# Fitting a helical minibinder to an HxlR-type protein

How can a small binder cover a patch of oily side chains while accommodating the charged and polar groups among them? That was the problem posed by a largely helical site on an HTH hxlR-type domain-containing protein from Acinetobacter.

The target sequence: MSKNYQKLEDVIGCKWSVSVLLAVATGINRPGMLEKHIDGISTKVLSERLRKLTVYGLLDKHSFAEIPPRTEYTLTLLGKKLISIIQQIHELDANSTDIH

The starting minibinder, 80 residues long: SEEEEEEEEEEEEEYEYLQLMGYFRALKRMLRRLERRLERLAKKAESEEDGEEIARILRQIIALMEELLRVKQQMEKVAQ

Computed backbone of the complex, before any changes:
Amino acid sequence: MSKNYQKLEDVIGCKWSVSVLLAVATGINRPGMLEKHIDGISTKVLSERLRKLTVYGLLDKHSFAEIPPRTEYTLTLLGKKLISIIQQIHELDANSTDIH
Amino acid sequence: SEEEEEEEEEEEEEYEYLQLMGYFRALKRMLRRLERRLERLAKKAESEEDGEEIARILRQIIALMEELLRVKQQMEKVAQ
């Protein structure tokens, strides 16, 4: 059983951080759409996650001064790399389920 | 003899596996230290300078995780 990606998930802020990063990776880039996409996440938790992931340099926040105001998030290069490595770990765990 | 050669190969594979396991544990210890440092910074992050330091630590963590993946793959290969 691999514990490497579980520790990283703990460090970057709990169960929702990976879900948010994965959703943004698929092109879901608005807070309202993210809230609908990620089952069970509250508006408050999502807002905090987006702020922290931006501070960590994993997301870029794009604020558009239109009426009404629009906010979008995209993965940084670092965010893309992190998601790639997490996906590789998940693939190894799936392939190694026959190894105990 | 053929049996003697097989025993030497098995001993070499065990030694390689133990060496990889030791290295894997060392990488995990380094990763834990960086994770704790990241956690402390993330709790107090208020500035762009804090964000830049967090990003630097994340790059180091990702590099260690890439190396952990490589070592784990090698360990599984040797164990076959």

Every structure and outcome here came from computation, and none from an experiment. Each mutant was made from, and compared with, the best design so far, called the reference.

## 1. Positions 38 and 58

Relative to the start, phenylalanine in place of Leu38 and methionine in place of Leu58 seemed, in the model, to favor complex formation greatly. The starting design had no reliable placement on the target. Now Phe38, on the binder's first helix, met target Val11 and Tyr56, while Met58, on the second, met target Ile12, Tyr56 and Leu58. An aromatic ring and a flexible sulfur-containing chain plausibly filled this nonpolar patch, although neither was tested alone. This mutant became the reference.

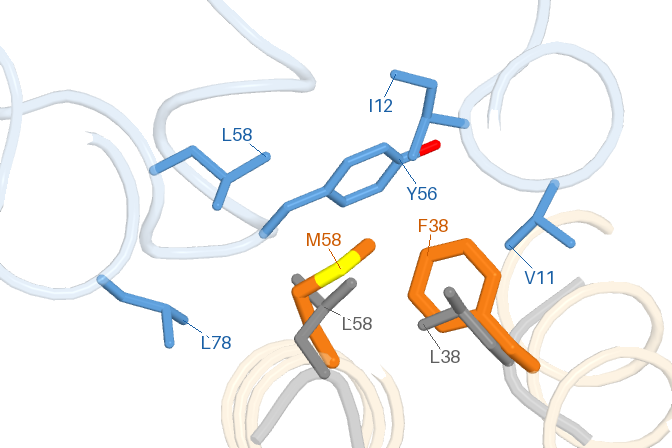
Phe38 and Met58 (orange) replace leucines (gray) beside target Val11, Ile12, Tyr56 and Leu58 (blue). The close-ups each come from a single predicted structure, whose polar contacts are dashed; the description keeps to bonds found in a majority of the models.

## 2. Positions 66 and 76

Next came lysine in place of Glu66 and aspartate in place of Glu76; predicted binding dropped sharply. Glu66 had formed a salt bridge with target Lys81, whereas Glu76 had only grazed target Ser96. The mutant could not be placed reliably, perhaps because an attraction had become a repulsion.

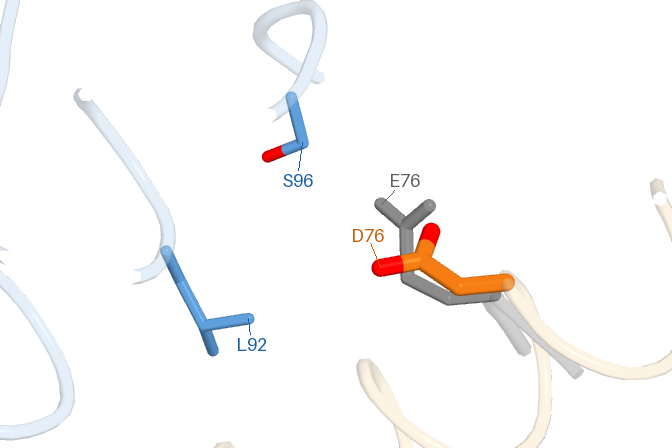
Aspartate in place of Glu76, with target Leu92 and Ser96.

## 3. Positions 62 and 66

What alanine in place of Ile62 and isoleucine in place of Glu66 produced was far weaker modelled binding, with no dependable arrangement. Ile62 had nestled against target Leu78, Lys81 and Leu82. Shrinking it probably sacrificed packing just as the other replacement removed the salt bridge.

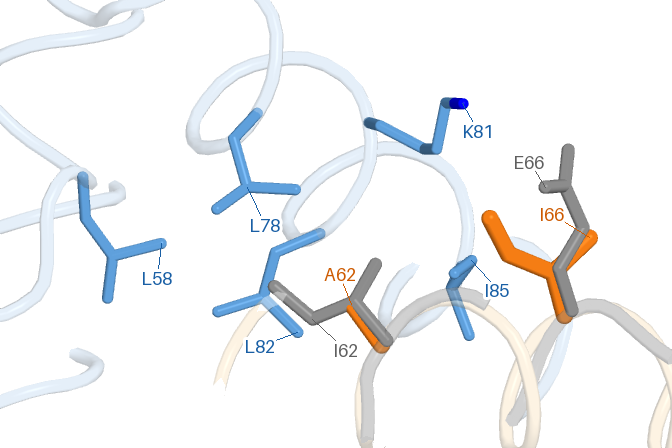
The Ala62 and Ile66 replacements, overlaid on the earlier pose, near target Leu78, Lys81 and Leu82.

## 4. Position 35

Incorporating proline in place of Glu35 was predicted to reduce affinity. Both residues lay against target Val11, so the contacts offered no explanation. Proline lacks a backbone amide hydrogen and may have strained the first helix.

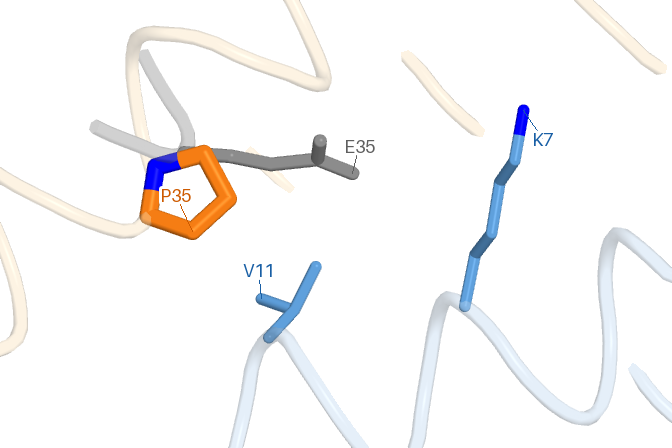
Proline in place of Glu35, with target Lys7 and Val11.

## 5. Position 61

Against the reference, phenylalanine in place of Ile61 appeared to disfavor the computed complex. Ile61 had made no consistent contact. The ring reached target Val11 and Ile12, but binder Leu69 lost target Leu92, suggesting that added bulk shifted the second helix.

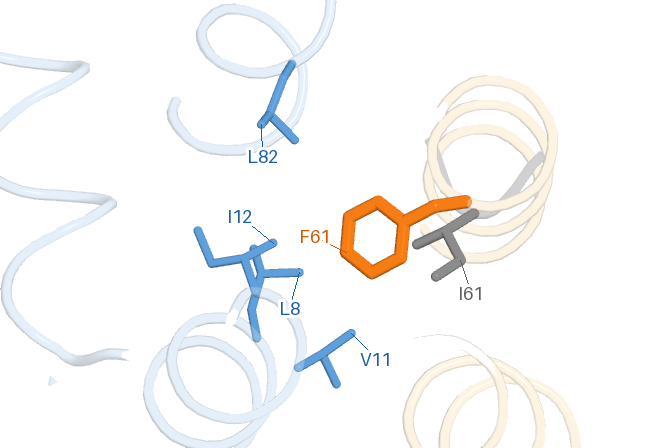
Phenylalanine in place of Ile61, with target Val11 and Ile12.

## 6. Position 72

Arginine was tried in place of Lys72; binding rose, according to the model. Lysine had merely brushed target Leu92 and Ile99. Arginine rested against Leu92 and formed a salt bridge with target Asp93, although binder Gln73 lost its contact with Leu92. Arginine's longer reach and broad charged end probably suited this mixed surface. This mutant became the reference.

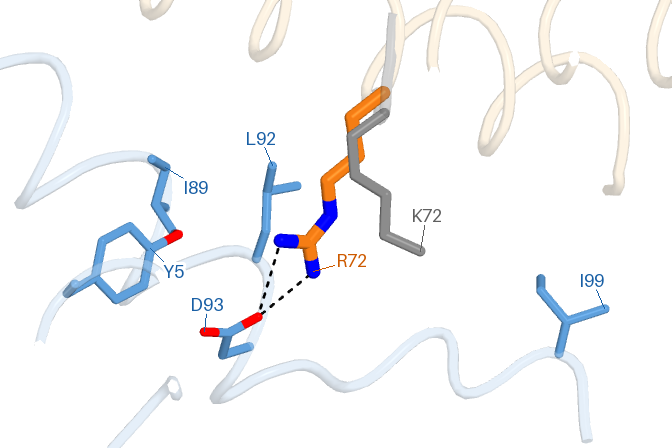
Arginine in place of Lys72, with target Leu92, Asp93 and Ile99.

## 7. Positions 35 and 72

What glutamine in place of Glu35 and lysine in place of Arg72 gave was essentially unaltered predicted binding. Gln35 kept target Val11, and Lys72 kept target Leu92 without the salt bridge. Binder Leu31 and Ile61 gained Val11 as Phe38 lost it, and binder Met58 regained target Ile12, which may have compensated. The reference stood.

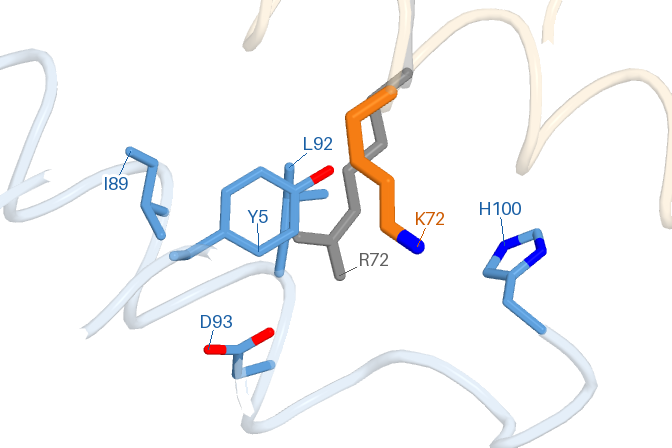
Lysine in place of Arg72, with target Leu92 and Asp93.

## 8. Position 35

Introducing histidine in place of Glu35 left expected affinity about the same. Glutamate had simply leaned on target Val11; histidine contacted both target Asp10 and Val11 and hydrogen-bonded to their backbone. Such bonds may only have repaid the cost of displacing water. Histidine was not retained.

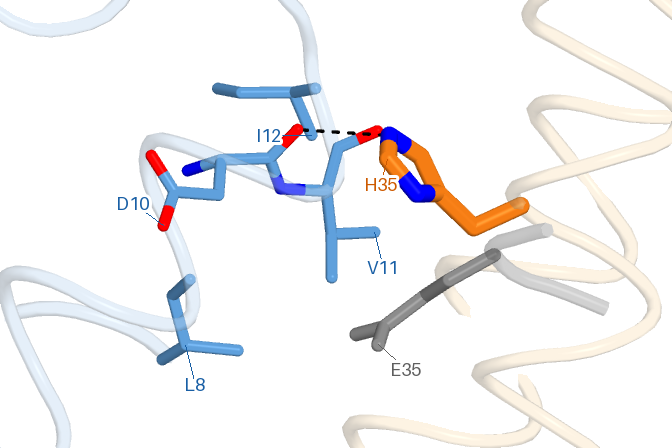
Histidine in place of Glu35, with target Asp10 and Val11.

## 9. Positions 35 and 55

Compared with the reference, valine in place of both Glu35 and Ala55 strongly disfavored the modelled complex. Val35 still met target Val11. Ala55 had skimmed target Val55 and Tyr56, and its replacement also skimmed target Gly57 and Leu78. These contacts explained little; valine's modest helix propensity, or crowding at binder position 55, may have mattered.

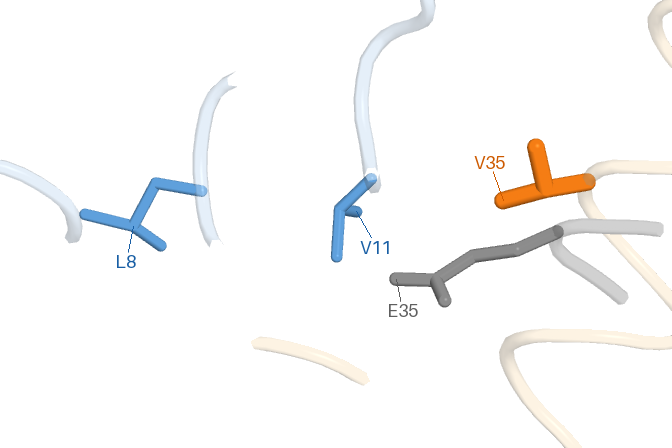
Valine in place of Glu35, with target Leu8 and Val11.

## 10. Positions 72 and 76

With leucine in place of Arg72 and histidine in place of Glu76, predicted binding held roughly steady. The bridge to target Asp93 vanished, and Leu72 made only glancing contact. However, His76 settled against target Leu92 and Ser96, where glutamate had hardly reached, and binder Gln73 hydrogen-bonded to target Gln88. Gains apparently balanced losses, and the reference remained.

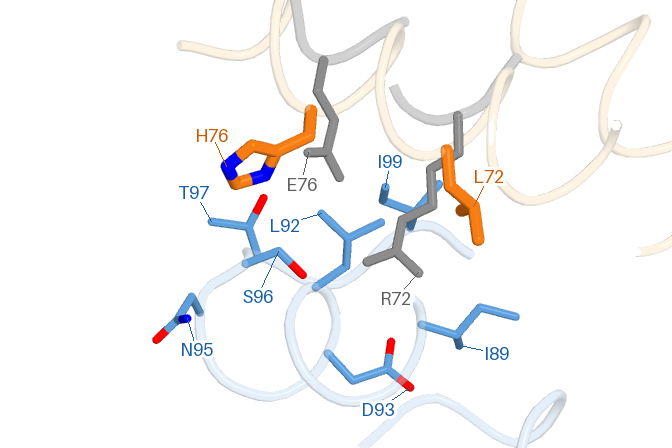
The Leu72 and His76 replacements, with target Leu92, Asp93 and Ser96.

## 11. Positions 69 and 76

What phenylalanine in place of Leu69 and isoleucine in place of Glu76 yielded was much weaker computed binding. Leu69 had covered target Ile85 and Gln88; the ring met Gln88 and Leu92 instead, while Ile76 found no stable partner. Binder Ile62 lost its packing against target Lys81, and Glu66 its salt bridge, hinting at a displaced helix.

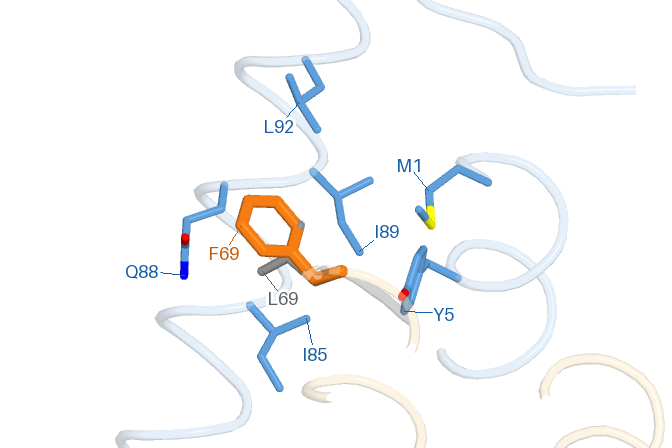
Phenylalanine in place of Leu69, with target Ile85, Gln88 and Leu92.

## 12. Position 55

Incorporating tryptophan in place of Ala55 was predicted to cut affinity severely. Alanine had lightly touched target Val55 and Tyr56, but tryptophan left no convincing complex. Together with the earlier valine mutant, this suggested little spare room here.

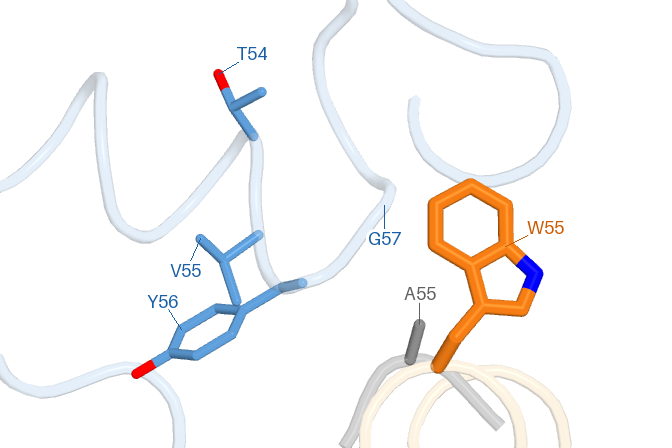
Tryptophan in place of Ala55, with target Val55, Tyr56 and Gly57.

## 13. Positions 62 and 69

Relative to the reference, tyrosine in place of both Ile62 and Leu69 heavily disfavored predicted complex formation. The aliphatic pair had spanned target Leu78, Lys81, Leu82, Ile85 and Gln88. No trustworthy placement survived, possibly because rigid, hydroxyl-tipped rings fitted this strip poorly.

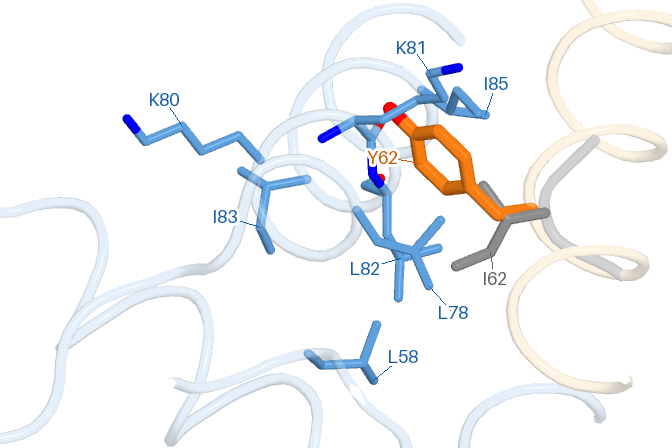
Tyrosine in place of Ile62, overlaid on the earlier pose, near target Leu78, Lys81 and Leu82.

## 14. Position 59

Proline was tried in place of Arg59; modelled binding fell. Contact with target Leu78 persisted, so the likelier cause was a disturbed backbone in the second helix.

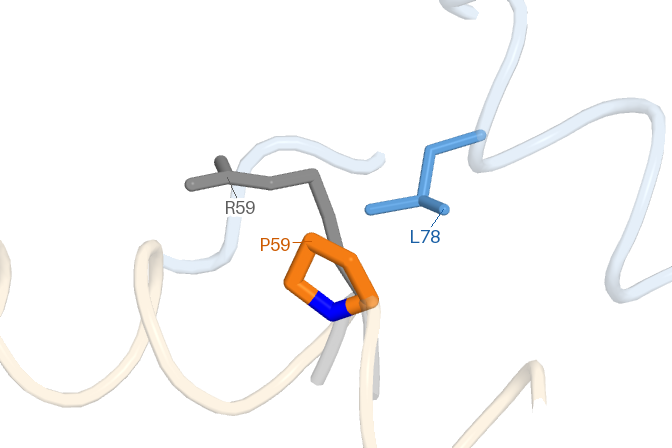
Proline in place of Arg59, with target Leu78.

## 15. Position 69

What glutamine in place of Leu69 produced was far weaker predicted binding. Leucine's packing against target Ile85 and Gln88 gave way to faint contacts with target Gln88, Ile89 and Leu92. Binder Ile62 and Met65 also lost target Lys81 and Leu82, respectively. Because glutamine is similar in size but polar, this lone replacement pointed to a need for hydrophobicity.

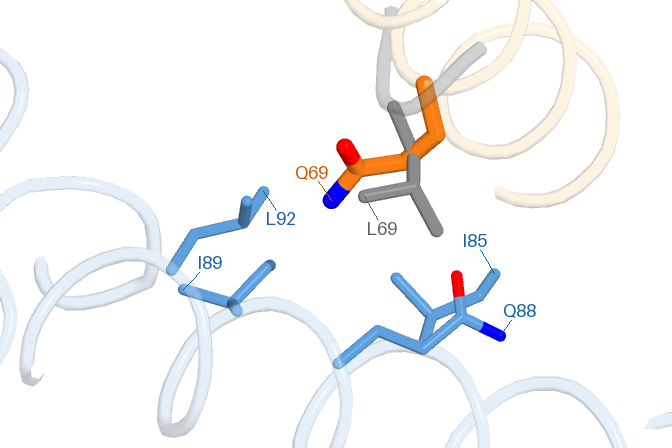
Glutamine in place of Leu69, with target Ile85, Gln88, Ile89 and Leu92.

## 16. Positions 51 and 62

Introducing glutamate in place of Gly51 and valine in place of Ile62 boosted expected affinity. Glu51 lay against target Val55, which glycine had scarcely reached, and Val62 preserved contact with target Leu78, Lys81 and Leu82. Replacing glycine may have steadied the helix, or valine may have fitted more comfortably; their effects were not separated. Both were kept.

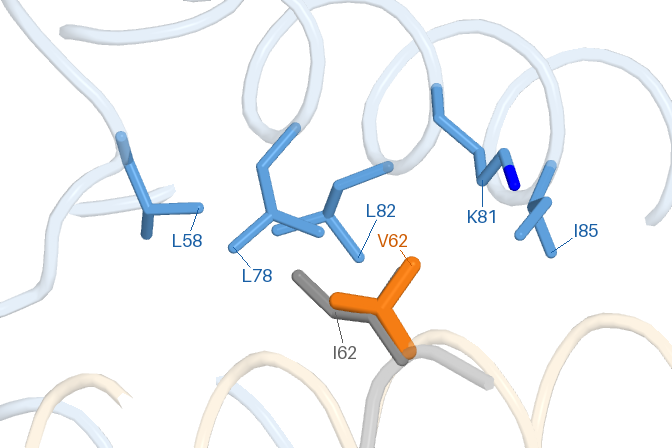
Valine in place of Ile62, with target Leu78, Lys81 and Leu82.

## What the predictions favored

That last mutant was the best overall, predicted to bind far better than the start, and it carried Phe38, Glu51, Met58, Val62 and Arg72.

Its sequence: SEEEEEEEEEEEEEYEYLQLMGYFRALKRMLRRLERRFERLAKKAESEEDEEEIARIMRQIVALMEELLRVRQQMEKVAQ

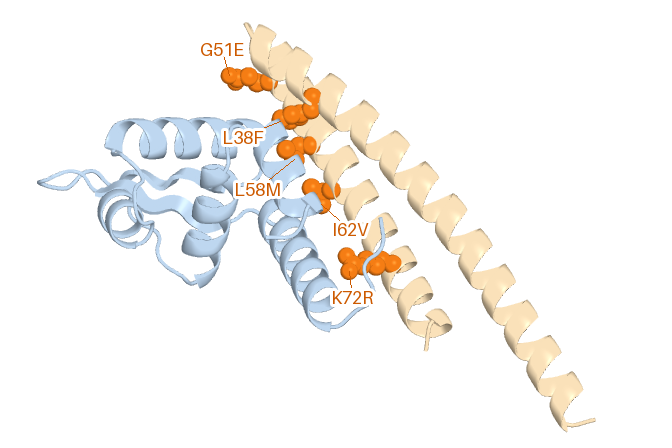
The final complex, with the target pale blue, the binder pale orange and side chains changed from the start as orange spheres.

The predictions favored a nonpolar face, mostly on the binder's second helix. Phe38 and Met58 covered the patch around target Tyr56, while Val62, Met65 and Leu69 followed the target helix from Leu78 to Gln88. Position 62 suited a compact branched side chain, and position 69 suited leucine.

Complementary charges bordered that face, with binder Glu66 facing target Lys81 and binder Arg72 facing target Asp93, although the latter pairing seemed dispensable alongside other replacements. Position 35 accepted several polar residues. The predictions argued against proline in either helix, bulk at binder position 55, phenylalanine at 61 and glutamine at 69. On the less certain evidence of paired replacements, they also discouraged removing Glu66 or placing aromatic rings at 62 and 69.